Binding a PPOX class F420-dependent oxidoreductase

How can a small protein cover exposed methionines and aromatic rings while accommodating nearby lysines and backbone polar groups? Burying greasy surface is generally favorable, but polar groups stripped of water need new partners. That is the problem at this site on a PPOX class F420-dependent oxidoreductase from Nitrososphaerota.

Target sequence: MVMDSDSLAILEKYKYINLETYKKNGQAVQTPVWFMISDNTILVQTMNTTGKIKRIRNNQKIRIMPCGIRGEPKGEWIEGTAKLADDAKIQEIARLRVKKYGFKAKMLGMFMKKENLAGIIIQI

Starting 88-residue minibinder: GKSELTPEEKAELREIIRKEAPDLSPEDQELLVRVFSEQLPDDPEERRRYLEEKIRQLQAIIDKFSKSNPKFAAALLGVRFGLKQALQ

All structures and outcomes here are computed rather than measured, and real binding may differ. Every mutation is in the binder, and each mutant is made from and compared with the running best, initially the starting design.

1. Weaker or stronger: the binder with Glu9Ile and Pro41Tyr? Prediction: weaker. In helix 1, Ile9 rests against the target's Met110, which glutamate only grazed. Loop residue 41, previously without a steady partner, brushes the target's Asn116. These small gains do not explain the decline, and the starting design stays.

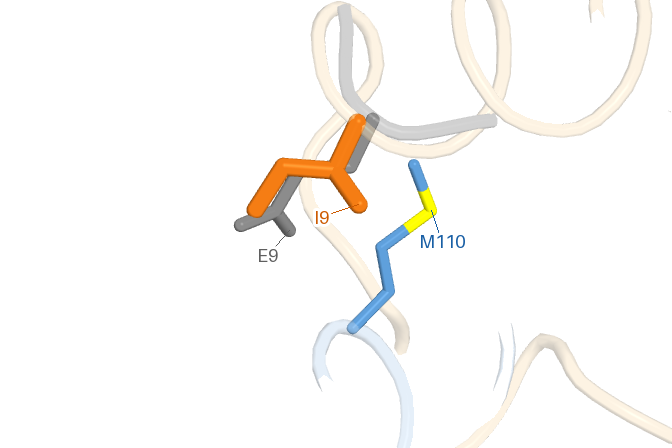
Glu9Ile beside the target's Met110, with the old side chain gray, the new one orange and target residues blue. Here and below, any dashes link polar atoms that lie close in one sampled model; the description keeps to bonds found in a majority of the models.

2. Do Glu20Lys and Gln85Ile increase binding, decrease it or leave it unchanged? Prediction: greatly decreased. The mutant cannot be placed reliably and is discarded. Glu20 in helix 1 lay against the target's Phe103, while Gln85 in helix 4 hydrogen-bonded to the backbone of the target's Trp34 and Gln45. Isoleucine's side chain cannot make such bonds, a possible cause.

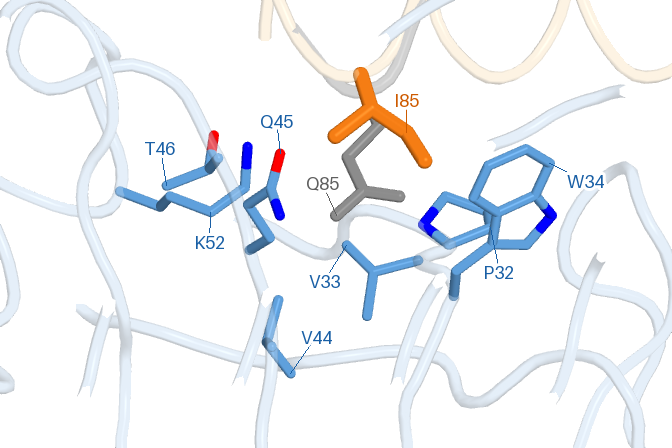
Gln85Ile with the target's Val33, Trp34, Gln45, Thr46 and Lys52.

3. Should Arg47His, Ala75Met and Val79Lys strengthen or weaken binding? Prediction: weaken it greatly. No trustworthy arrangement emerges, so none is kept. Arg47 in helix 3 hydrogen-bonded to the target's Thr49. In helix 4, Ala75 touched the target's Phe103, and Val79 its Lys104 and Leu108. A lysine at 79 might bury charge beside another lysine, though any of the three could be responsible.

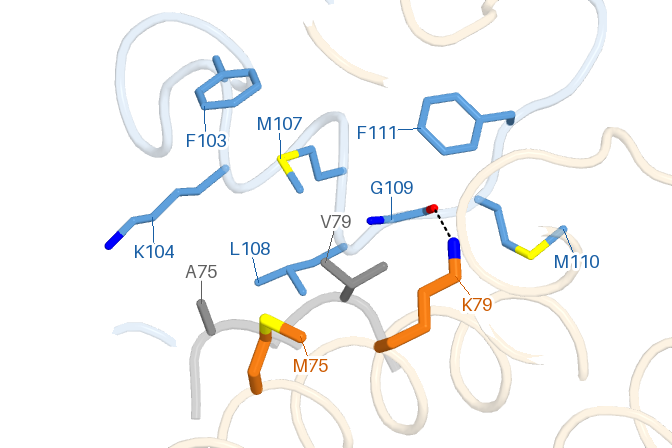
Val79Lys and Ala75Met near the target's Phe103, Lys104 and Leu108.

4. Is the Gly1Gln, Glu20Asp mutant an improvement or a regression? Prediction: neither; it performs on par. Residue 1 has no steady partner in either form. Asp20 retains the target's Phe103 and adds a salt bridge to its Lys106, but binder Leu40 loses a backbone hydrogen bond to the target's Phe111. These may cancel, and the running best stands.

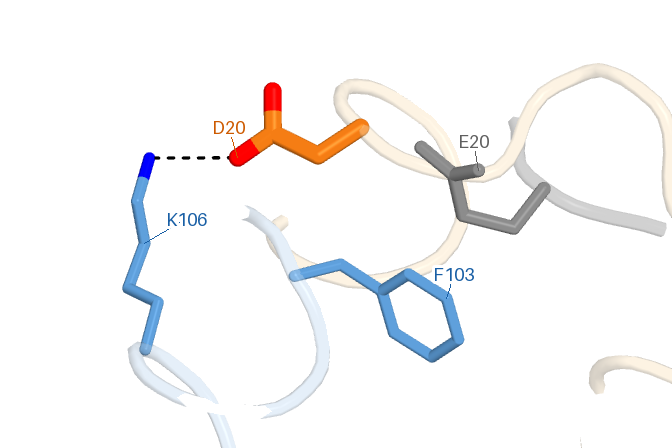
Glu20Asp with the target's Phe103 and Lys106, the old binder superimposed on the new pose.

5. Would you keep or drop Glu20Ala, Leu83His and Gln88Trp? Prediction: drop them; binding suffers badly. The mutant's position is too uncertain to assign contacts. Previously, Glu20 met the target's Phe103, terminal Gln88 bonded backbone to backbone with its Gly51, and Leu83 in helix 4 nestled against its Leu108 and Phe111. Polar histidine plausibly suits that greasy pair poorly.

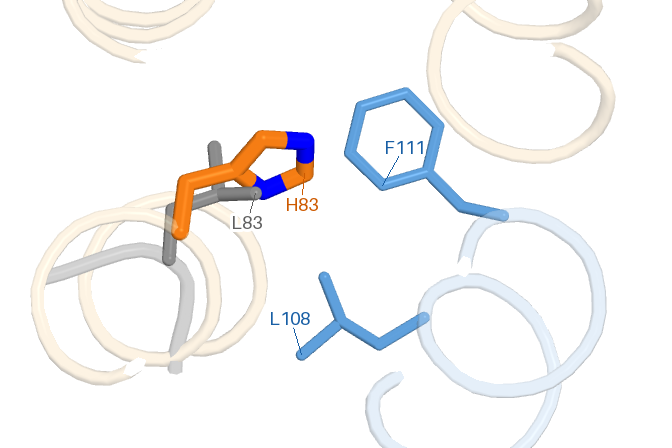
Leu83His near the target's Leu108 and Phe111, the mutant superimposed on the earlier pose.

6. Are Gly78Ala, Phe81Met and Gln85Glu an upgrade or a downgrade? Prediction: an upgrade. All lie in helix 4. Ala78 settles against the target's Tyr16, Trp34 and Lys104, which glycine only skimmed, and its backbone hydrogen-bonds to Trp34. Met81 retains phenylalanine's partners, the target's Tyr16, Pro32, Val33, Trp34 and Ile69. Glu85 trades glutamine's bonds to the target backbone for a side-chain hydrogen bond to the target's Thr46 and a salt bridge to its Lys52. Closer fit and charge pairing may both help. This becomes the running best.

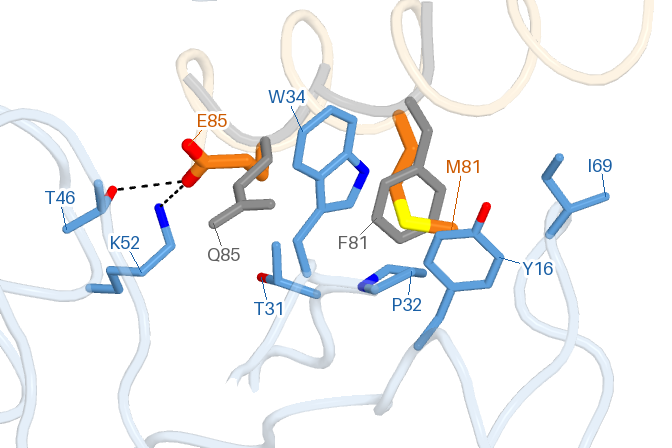
Gln85Glu and Phe81Met among the target's Tyr16, Pro32, Trp34, Thr46, Lys52 and Ile69.

7. Is binding weaker or stronger with Leu5Val and Ala78Met? Prediction: neither. In the N-terminal loop, Val5 still reaches the target's Met110. The longer Met78 gives up the target's Trp34, hydrogen bond included, but reaches its Tyr101, apparently an even exchange. Neither mutation carries forward.

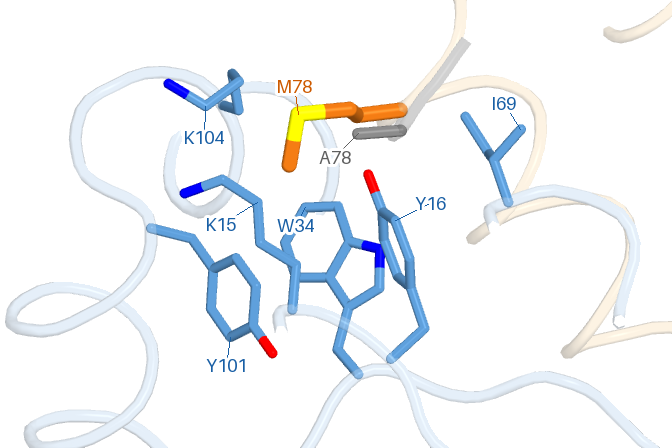
Ala78Met with the target's Tyr16, Trp34, Tyr101 and Lys104.

8. With Phe36Trp and Gln39Arg, is binding increased, decreased or unchanged? Prediction: increased. In helix 2, Trp36 retains the target's Met107 and Phe111, adds its Met110, and hydrogen-bonds to the Met107 backbone, which phenylalanine's ring cannot do. Loop residue Arg39 keeps glutamine's contact with the target's Phe111 and extends to its Lys113. Broader coverage may explain the gain, and both enter the running best.

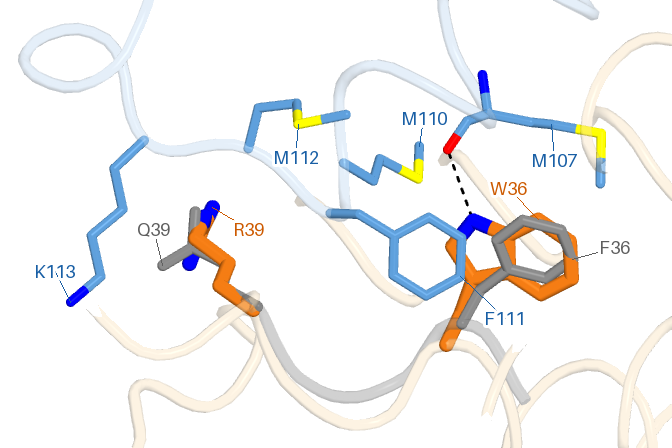
Gln39Arg and Phe36Trp along the target's Met107, Met110, Phe111 and Lys113.

9. Are Ile16Glu, Asp42Glu and Val79Leu expected to strengthen or weaken binding? Prediction: weaken it sharply. Glu16 in helix 1 gains a salt bridge to the target's Lys106 but loses its Met107, which Leu79 now touches. Loop residue Glu42 keeps the salt bridge to the target's Lys113 but loses the hydrogen bond to its Asn116. Placing charge in a greasy patch may outweigh the new pairing. All are dropped.

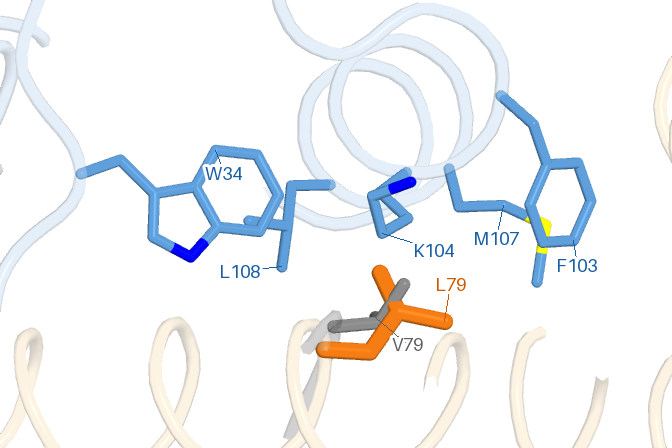
Val79Leu beside the target's Phe103, Lys104, Met107 and Leu108.

10. Do Trp36Phe, Leu40Ala and Ala74Arg bring improvement or regression? Prediction: neither. Phe36 loses the hydrogen bond and the target's Met110. Loop residue Ala40 sheds leucine's side-chain contacts with the target's Met47, Phe111 and Met112 but keeps the backbone bond to Phe111. Arg74 in helix 4 leans more fully on the target's Ile69. New contacts from binder Val35, Arg39 and Arg47 may compensate for the losses. The running best stands.

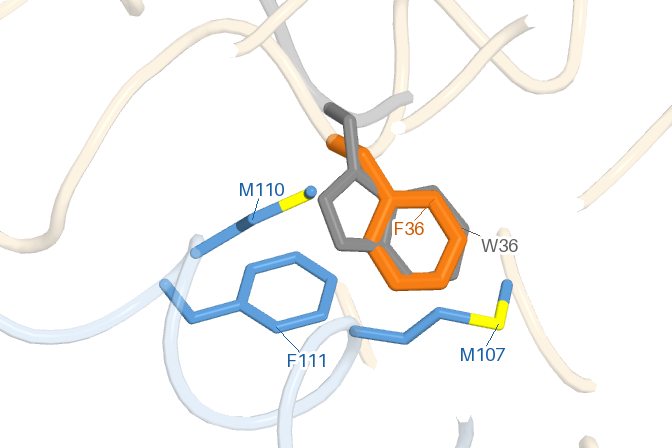
Trp36Phe with the target's Met107, Met110 and Phe111.

11. Would you keep Leu5Arg, Leu13His and Ala86Ile? Prediction: drop them; binding suffers greatly. Arg5 adds a hydrogen bond to the backbone of the target's Met110, and Ile86 in helix 4 reaches its Met112 as well as its Met47. However, His13 in helix 1 loses the target's Met107. Poorer nonpolar cover at 13 or crowding at 86 could be responsible.

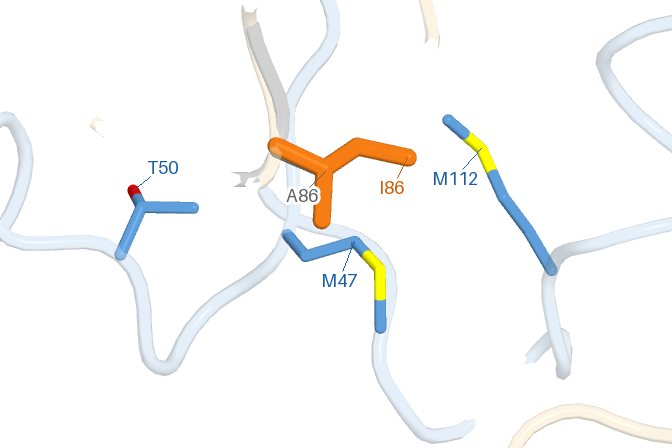
Ala86Ile near the target's Met47, Thr50 and Met112.

12. Upgrade or downgrade: Leu13Gln, Leu77Tyr and Gln88Glu? Prediction: a large downgrade. Tyr77 in helix 4 adds a hydrogen bond to the target's Arg70. Glu88 forms salt bridges with the target's Lys52 and Arg55 but loses the backbone bond to its Gly51. Gln13, like histidine, loses the target's Met107, which suggests that position 13 needs a nonpolar side chain. None is retained.

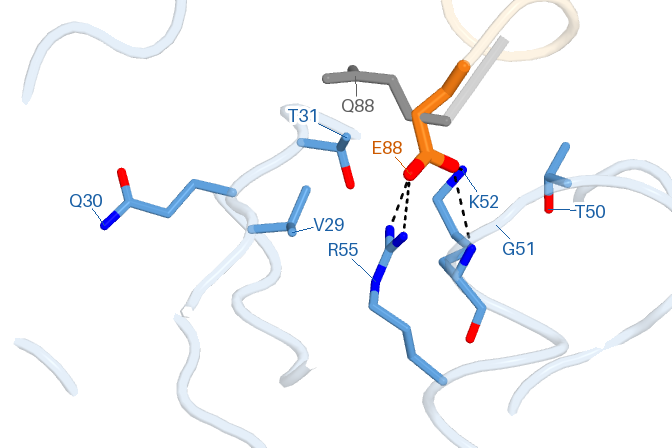
Gln88Glu with the target's Thr31, Gly51, Lys52 and Arg55.

13. Weaker or stronger: the binder with just Trp36Phe and Leu40Ala? Prediction: neither. The smaller side chains lose the same contacts as in mutant 10, and binder Val35 and Arg39 again pick up the target's Phe111 and Met112, respectively. Ala74Arg therefore seems to have mattered little. The running best is unchanged.

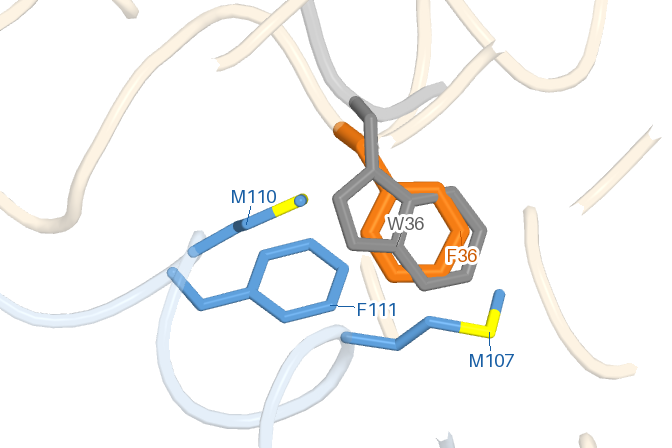
Trp36Phe beside the target's Met107, Met110 and Phe111.

14. How would you classify binding with Trp36Phe and Glu38Asn: increased, decreased or unchanged? Prediction: decreased. Loop residue 38 only brushes the target's Phe111 in either form. Phe36 again loses its hydrogen bond, and binder Glu85 loses close contact with the target's Thr31, Val33 and Lys52. Since Phe36 is tolerated alongside Ala40, its cost may depend on context. Both mutations are dropped.

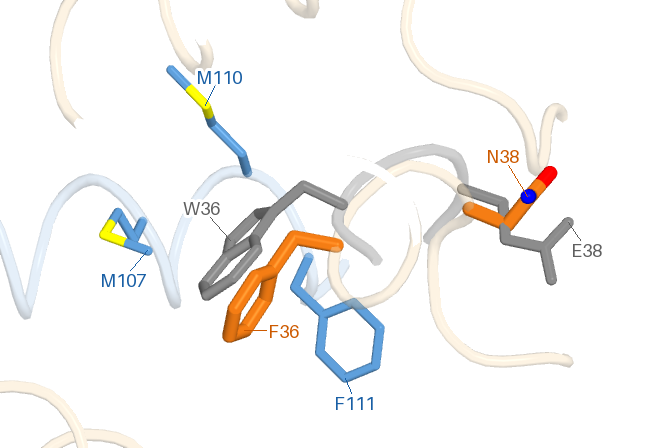
Trp36Phe and Glu38Asn near the target's Met107, Met110 and Phe111.

15. Should Glu20Phe, Arg39Asp and Ala86Ile strengthen or weaken binding? Prediction: weaken it greatly. Phe20 meets the target's Phe103, as glutamate did, and Ile86 again adds its Met112. Asp39 loses the target's Phe111 and Lys113, perhaps being too short and polar to lie across them. Ile86 has now featured in two steep declines, though never alone. The running best stays.

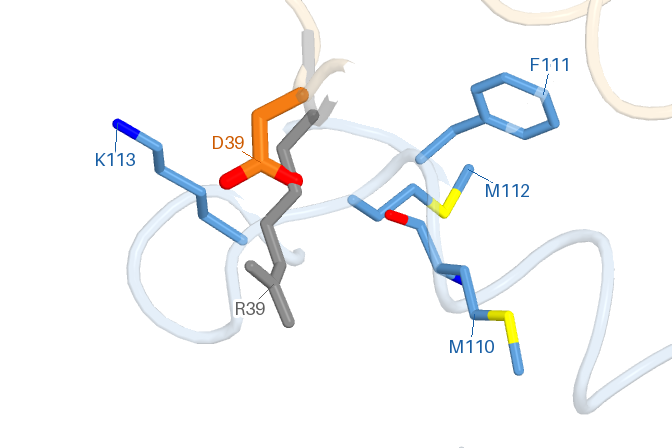
Arg39Asp near the target's Phe111, Met112 and Lys113.

16. Is the Leu5Met, Leu77Trp, Glu85Gln mutant an improvement or a regression? Prediction: neither; it is on par. Met5 adds the target's Phe111, while Trp77 reaches its Arg70 and hydrogen-bonds to its Ile69 backbone. Gln85 replaces the salt bridge to the target's Lys52 with a hydrogen bond and keeps the bond to its Thr46. Charge at 85 thus seems dispensable here, although the other mutations could mask a cost. None carries forward.

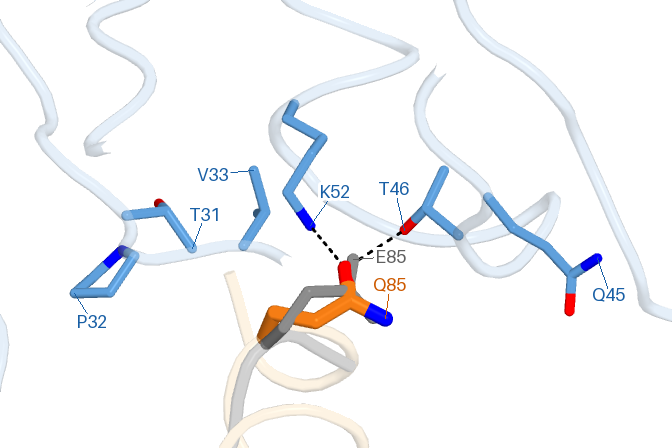
Glu85Gln with the target's Thr31, Val33, Thr46 and Lys52.

17. Keep or drop Trp36Phe and Met81Leu? Prediction: drop them; binding suffers. Phe36 gives up the same contacts as before, and Leu81 loses the target's Trp34, which both methionine and phenylalanine reached. Binder Arg80 also approaches the target's like-charged Arg70. Leucine's shorter reach may contribute, but its effect is not isolated.

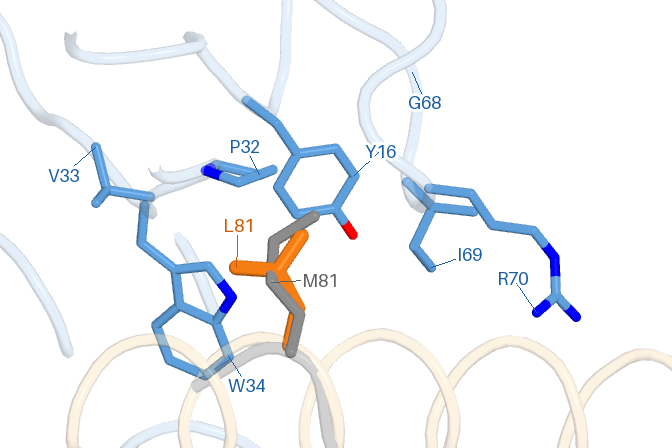
Met81Leu among the target's Tyr16, Pro32, Val33, Trp34 and Ile69.

The best design overall is mutant 8, carrying Phe36Trp, Gln39Arg, Gly78Ala, Phe81Met and Gln85Glu. It is predicted to bind better than the start, with a confidently modelled interface.

Final sequence: GKSELTPEEKAELREIIRKEAPDLSPEDQELLVRVWSERLPDDPEERRRYLEEKIRQLQAIIDKFSKSNPKFAAALLAVRMGLKEALQ

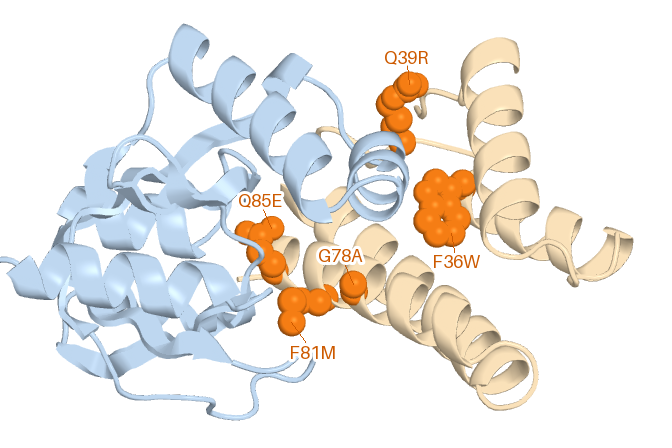
The final complex, with the target pale blue, the binder pale orange and side chains that differ from the start as orange spheres.

What does this target want? Because mutations come in groups, individual preferences are inferences. The predictions favor nonpolar cover for the target's helical Phe103, Met107, Leu108, Met110 and Phe111, supplied by binder Leu13, Ile16, Val79 and Leu83. They also favor Trp36, with its hydrogen bond, together with a long side chain at 39, although Phe36 does about as well when paired with Ala40.

Along binder helix 4, the predictions favor alanine or methionine at 78, a nonpolar side chain at 81 that reaches the target's Trp34, and glutamate or glutamine at 85 to engage its Thr46 and Lys52. Binder position 5 appears to accept several nonpolar residues.

The substitutions to avoid, on these predictions, are polar or charged residues at 13, 16, 79 and 83, aspartate at 39, isoleucine at 85 or 86, and nonacidic residues at 20. New salt bridges appear unable to make up for lost nonpolar cover.